Designing a minibinder against the relaxosome protein TraY

The surface covered here lies in the C-terminal half of the bacterial relaxosome protein TraY. It runs along a helix bearing both charged and hydrophobic side chains, through a short strand, and onto a second helix and the tail. The binder is a 76-residue miniprotein. All structures are computed, and each effect on binding is a call based on how a model rates the interface, with nothing measured.

Target sequence: MLAIRLPQDIENRLEALAAATGRTKTFYARQAILEHIDNLEDIYLAEQRLADVRAGRSKTMTLEELEQQYGVED

Starting binder: SLSEKEILKLIVEVLRVGIGVEKNESFQKLSKIASEEILKEIRRYASIAKVLGGRVRAGEDAEKIYEIVKKVAAEQ

The predicted pose of the binder on its target:
């Protein structure tokens, strides 16, 4: 179980939204996390890719090169 | 239905956008033919491309993007 404490202004905004819509603060807080966690994971993965490139462990290609390599026309 | 080449072009356009792809026209077209799981992967590669200055990692990541193209084509 996750237990968190938020700044008061965020708590107040969640309370107002919950009251306006008939939902709970928890409903909206949970939804915000679900919608954002993918972005946090993407940032982490992107930083790993950049580190690999900077260290010389990986090469890159342009988007044009990607299109040329895999864009076989029938 | 869209060919693999057409699907690849749409994905490449989304990768050029990088961040905030939800309103992008090519992303919206993909959203009509691809599962939510696939759309999530495309967003991930767009974020990576943004961090890499409009490039993708050669080899494994490029191959994964092509696999996504084939999945979208098969799921139409």
């Amino acid at each position: 179980m996750l237990a968190i404490r938020l700044p008061q202004d965020i708590e107040n905004r969640l309370e107002a939204l919950a009251a306006a819509t008939g939902r709970t603060k928890t409903f909206y807080a949970r939804q915000a996390i679900l919608e954002h966690i993918d972005n946090l994971e993407d940032i982490y993965l992107a930083e790993q890719r950049l580190a690999d490139v900077r260290a010389g462990r990986s090469k890159t290609m342009t988007l044009e090169e990607l299109e040329q390599q895999y864009g076989v026309e029938d | 239905s869209l060919s693999e080449k057409e699907i690849l072009k749409l994905i490449v356009e989304v990768l050029r956008v990088g961040i905030g792809v939800e309103k992008n026209e090519s992303f919206q077209k993909l959203s009509k033919i691809a599962s939510e799981e696939i759309l999530k992967e495309i967003r991930r590669y767009a974020s990576i491309a943004k961090v890499l200055g409009g490039r993708v990692r050669a080899g494994e990541d490029a191959e994964k993007i092509y696999e996504i193209v084939k999945k979208v084509a098969a799921e139409q």

Initially, the binder's third helix lies along the target's Asp38 to Leu50, its strand pairs with the target's around Met61, and its first and fourth helices meet the target from Leu63 to Tyr70. Each candidate is built on and compared with the reference, the best design so far. Substitutions always refer to the binder.

The first candidate combines K9F, I48E, G54F and A58S, and is predicted to be strongly deleterious. No reliable pose emerges. I48E puts an acid where the third helix packed against the target's Ala46 and Arg49, and G54F adds bulk to a loop near the target's Leu63. Either could be costly, but neither is tested alone.

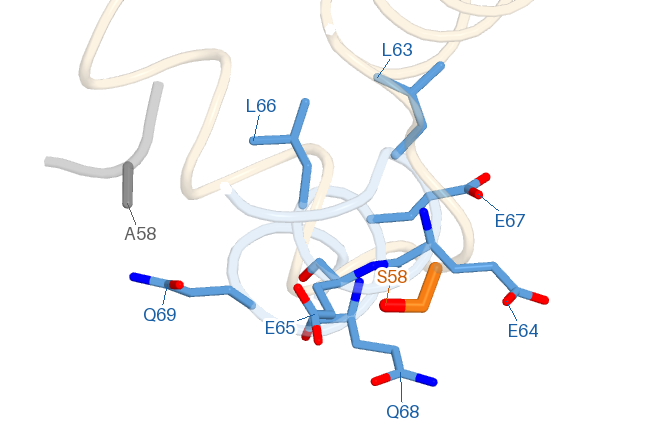
A58S, with the variant overlaid on the earlier pose, near target residues Leu63 to Gln69 (old side chain gray, new orange, target blue). Throughout, dashed lines are the polar contacts of just the one model drawn; a bond that most other predictions lack is treated as absent in the text.

D61T, in the fourth helix, is predicted to be neutral. The binder's Asp61 forms a salt bridge with the target's Arg49, whereas threonine finds no steady partner. That bridge seems dispensable, though a new hydrogen bond from the binder's Glu4 to the target's Tyr70 may compensate.

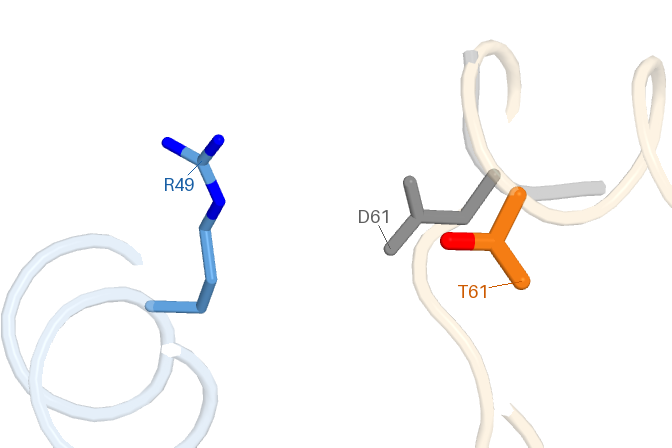
D61T beside the target's Arg49.

Together, K5R, V12R, V56N and A62L are expected to reduce affinity. The pose is too uncertain to read new contacts. The binder's Val56, in the strand, and Ala62, in the fourth helix, both rested on the target's Met61, so added polarity or bulk there may be unwelcome.

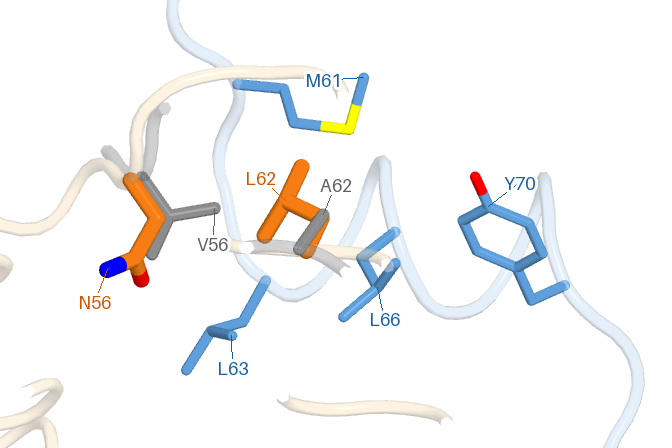
A62L and V56N near the target's Met61, Leu63, Leu66 and Tyr70.

E4K, in the first helix, is predicted to be beneficial, and becomes part of the reference. Neither side chain touches the target steadily, so direct contact cannot explain the gain. A positive charge may suit the target's acidic tail. Elsewhere, the binder's Gly54 gains a backbone hydrogen bond to the target's Leu63.

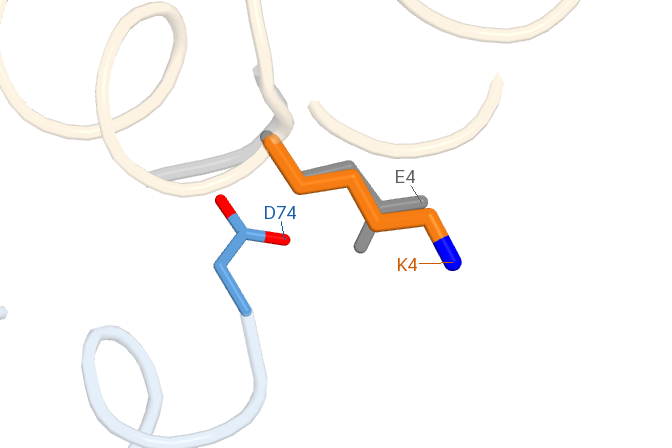
E4K with the target's Asp74.

Next door, K5S is expected to leave affinity about the same. Lysine packs against the target's Gly71, while serine hydrogen-bonds to the target's Asp74. Polar bonds at an exposed chain end compete with water, which may be why the exchange brings no advantage.

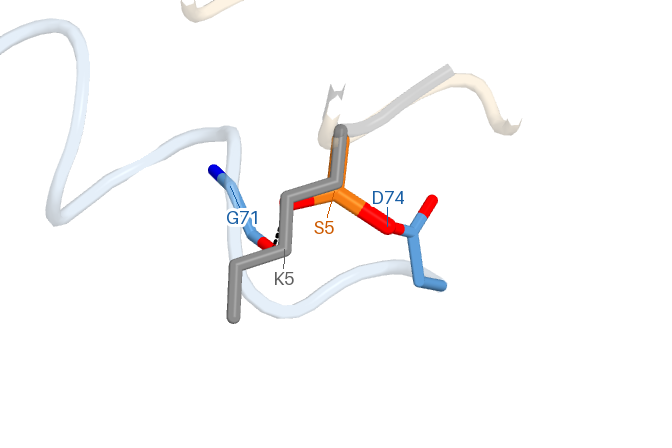
K5S near the target's Gly71 and Asp74.

The set R16E, I19T, I48L and A58Y is predicted to be deleterious. The binder's Leu48 keeps the target's Leu45 and Ala46 but loses Arg49. Tyrosine at loop position 58 retains the backbone bond to the target's Lys59 and broadens the packing, evidently without offsetting the other changes, which include a charge reversal in the first helix.

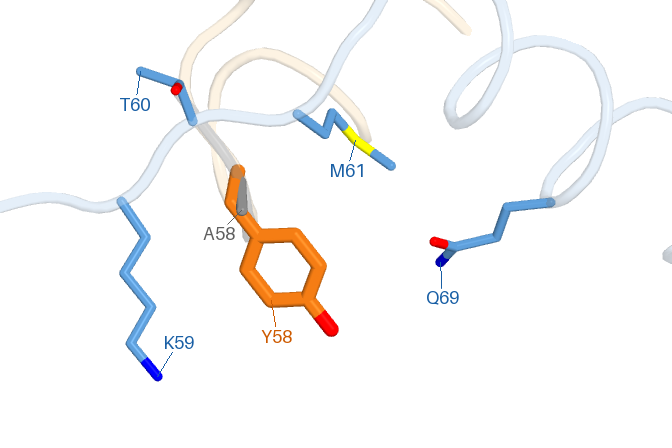
A58Y with the target's Lys59, Thr60, Met61 and Gln69.

A58P alone is expected to reduce affinity. Proline packs against the target's Lys59, Thr60 and Met61, but alanine's backbone hydrogen bond to Lys59 disappears. Proline has no amide hydrogen to donate and restricts the backbone, so it probably spoils the end of the strand pairing.

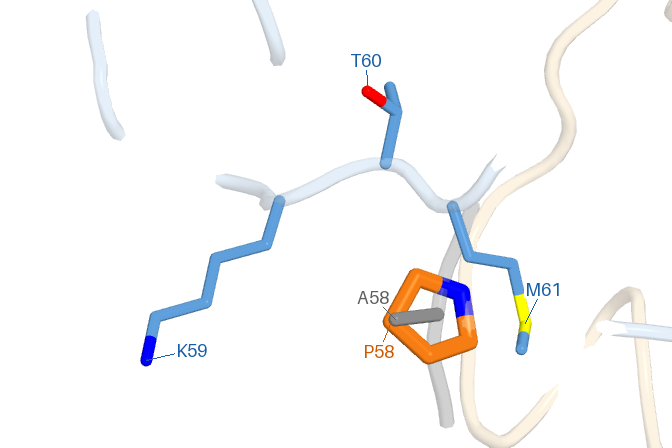
A58P against the target's Lys59, Thr60 and Met61.

Combining I11V, K50H, R57V and A58S is expected to enhance affinity, and all four pass into the reference. In the strand, valine keeps packing on the target's Arg49 without arginine's like charge. The binder's Ser58 preserves the backbone bond to the target's Lys59 and adds hydrogen bonds to the backbone of Thr60 and Met61. Binder positions 11 and 50 make no steady contact. Less repulsion and extra bonding are plausible causes, though their shares are unknown.

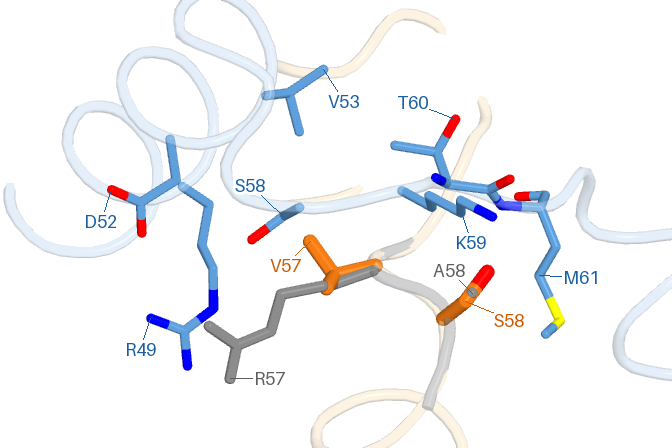
R57V and A58S near the target's Arg49, Asp52 and Lys59 to Met61.

A strongly deleterious effect is predicted for L8K, R16A, I48L and Y66V together. In the first helix, the binder's Leu8 packed on the target's Glu67 and Tyr70, whereas lysine hydrogen-bonds to their backbone, and alanine at 16 only grazes the target's Leu63. The binder's Lys40 also loses its salt bridge to the target's Asp38. Thinner nonpolar packing may contribute to the drop.

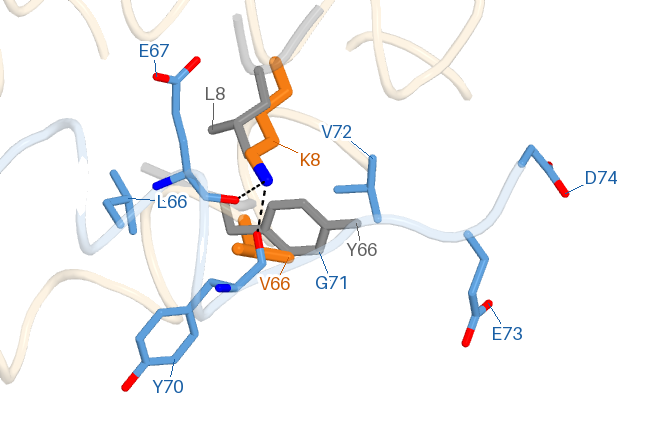
L8K and Y66V near the target's Leu66, Glu67 and Tyr70 to Asp74.

The candidate carrying K5R, V51A, R55N and V56K is predicted to be deleterious. Alanine at 51, in the third helix, no longer reaches the target's Leu50. The strand also slips: the backbone bond to the target's Met61 passes from binder position 56 to 57, and Arg55's hydrogen bonds to the target's Thr60 vanish. The original register appears preferable.

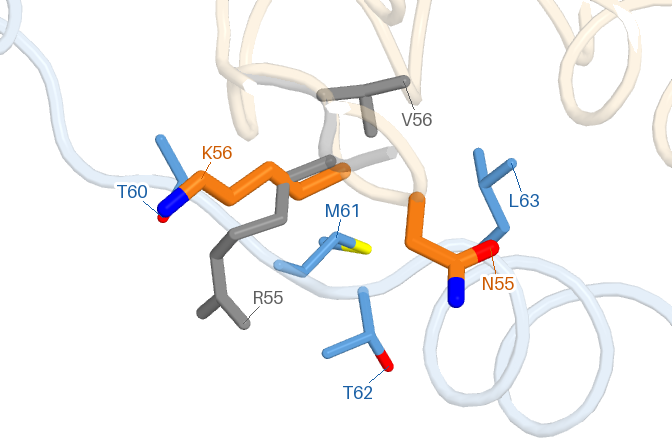
R55N and V56K by the target's Thr60 to Leu63, with the old binder overlaid on the new pose.

S3Y is predicted to be neutral. Serine, in the binder's opening loop, only brushes the target's Asp74, and tyrosine makes no lasting contact, so the position seems peripheral.

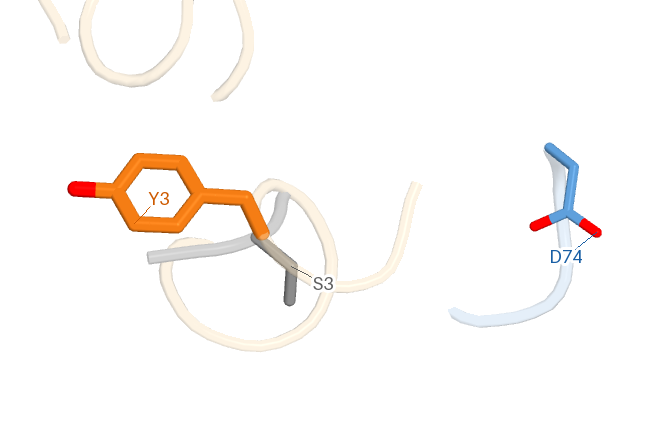
S3Y near the target's Asp74.

K5R, V12S, I48A and V51T are jointly expected to reduce affinity sharply. The binder's Ile48 and Val51 covered the target's Leu45, Ala46, Arg49 and Leu50, but their replacements touch only Ala46. The binder's Arg55 also lets go of the target's Thr60. A new hydrogen bond from the binder's Ser12 to the target's Glu67 seems a poor trade for this lost packing.

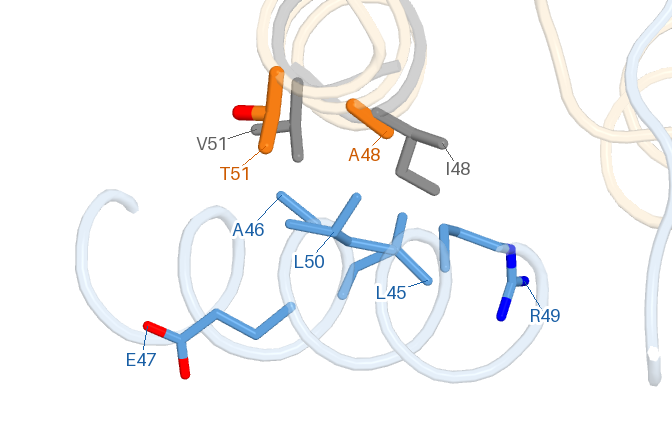
I48A and V51T facing the target's Leu45 to Leu50.

On its own, R16E is predicted to be deleterious. Both side chains pack on the target's Leu63, but glutamate brings negative charge toward the target's helix bearing Glu64 and Glu67, suggesting repulsion. The binder's Arg55 again loses its bonds to the target's Thr60.

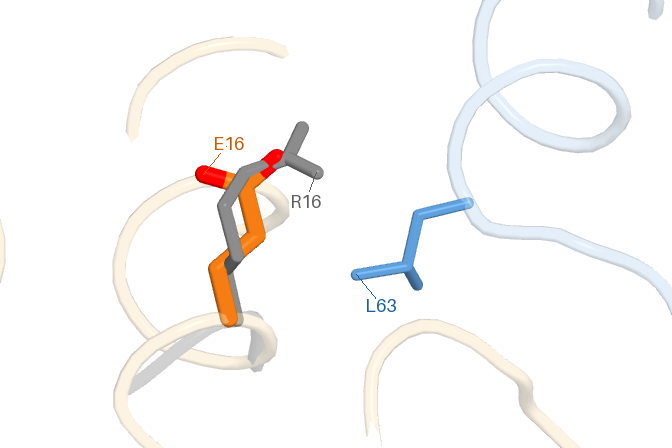
R16E beside the target's Leu63.

Lower affinity is expected from I48Y, R55T, S58Y and E63W in combination. The binder's Tyr48 touches only the target's Ala46, while its Tyr58 leaves the target's strand for Arg49 and Val53. The backbone bond from the binder's Val56 to the target's Met61 is lost. The large rings may force this rearrangement, although removing Arg55 could also contribute.

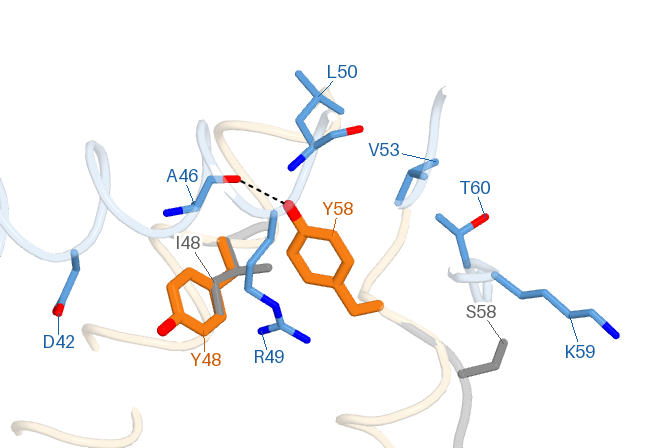
S58Y and I48Y near the target's Ala46, Arg49, Leu50 and Val53, with the old binder overlaid on the new pose.

S47M, in the third helix, is predicted to be beneficial and joins the reference. Serine only skims the target's Asp42 and Ala46, whereas methionine packs against Asp42 and Ile43. Its long, flexible, nonpolar side chain probably fills spare room while leaving the other contacts intact.

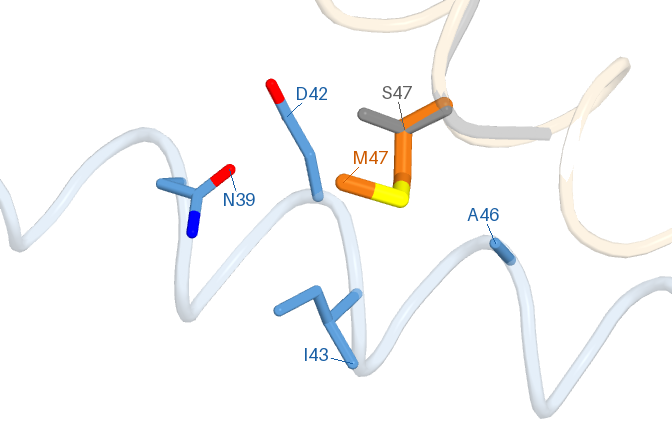
S47M with the target's Asn39, Asp42, Ile43 and Ala46.

S58A, D61Y, E63R and Y66L together are expected to reduce affinity greatly. Alanine at 58 loses the hydrogen bonds to the target's strand, and the binder's Arg55 loses its packing on that strand's Met61 and Thr62. Tyrosine at 61 gives up the salt bridge with the target's Arg49, but D61T did so without predicted cost, making the loosened strand the likelier explanation.

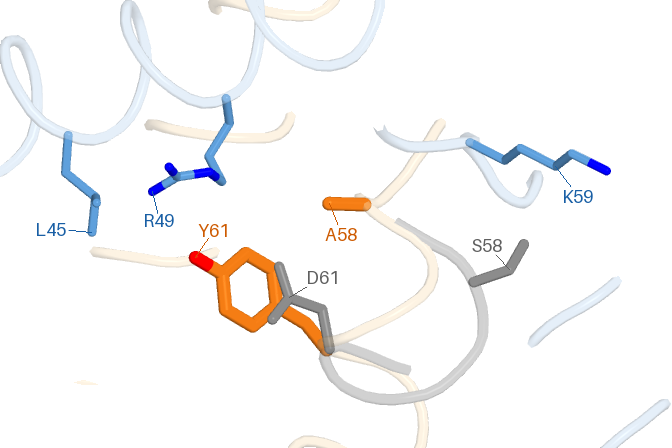
S58A and D61Y near the target's Leu45, Arg49 and Lys59, with the old binder overlaid on the new pose.

The best design carries E4K, I11V, S47M, K50H, R57V and A58S. Its modelled interface is confident, and it is predicted to bind far better than the starting binder.

Final binder: SLSKKEILKLVVEVLRVGIGVEKNESFQKLSKIASEEILKEIRRYAMIAHVLGGRVVSGEDAEKIYEIVKKVAAEQ

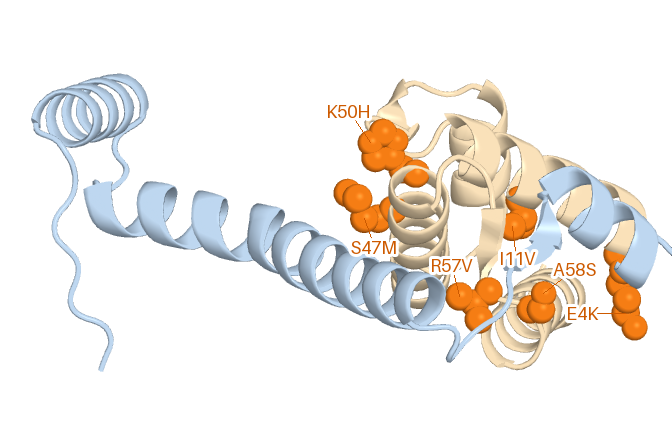
The final complex, with the target pale blue, the binder pale orange and side chains that differ from the start as orange spheres.

The predictions favor a binder that covers the target's helix from Ile43 to Leu50 with nonpolar side chains: methionine at 47, isoleucine at 48, valine at 51 and leucine at 52. They also favor a strand held in register along the target's Lys59 to Thr62, with arginine at 55, valines at 56 and 57, and serine at 58. The binder's Leu8, Leu15 and Tyr66 complete the packing around the target's Leu63 and Tyr70.

Positive charge is favored toward the target's acidic patches, with the binder's Lys40 and Arg44 facing Asp38 and Asp42, its Arg16 facing Glu64, and lysine at position 4. Binder positions 3, 5 and 61 tolerate the single changes tried. The predictions argue against proline at 58 and glutamate at 16 and, less directly because the evidence comes from combined substitutions, against shrinking the packing at 48 and 51 or disturbing the strand.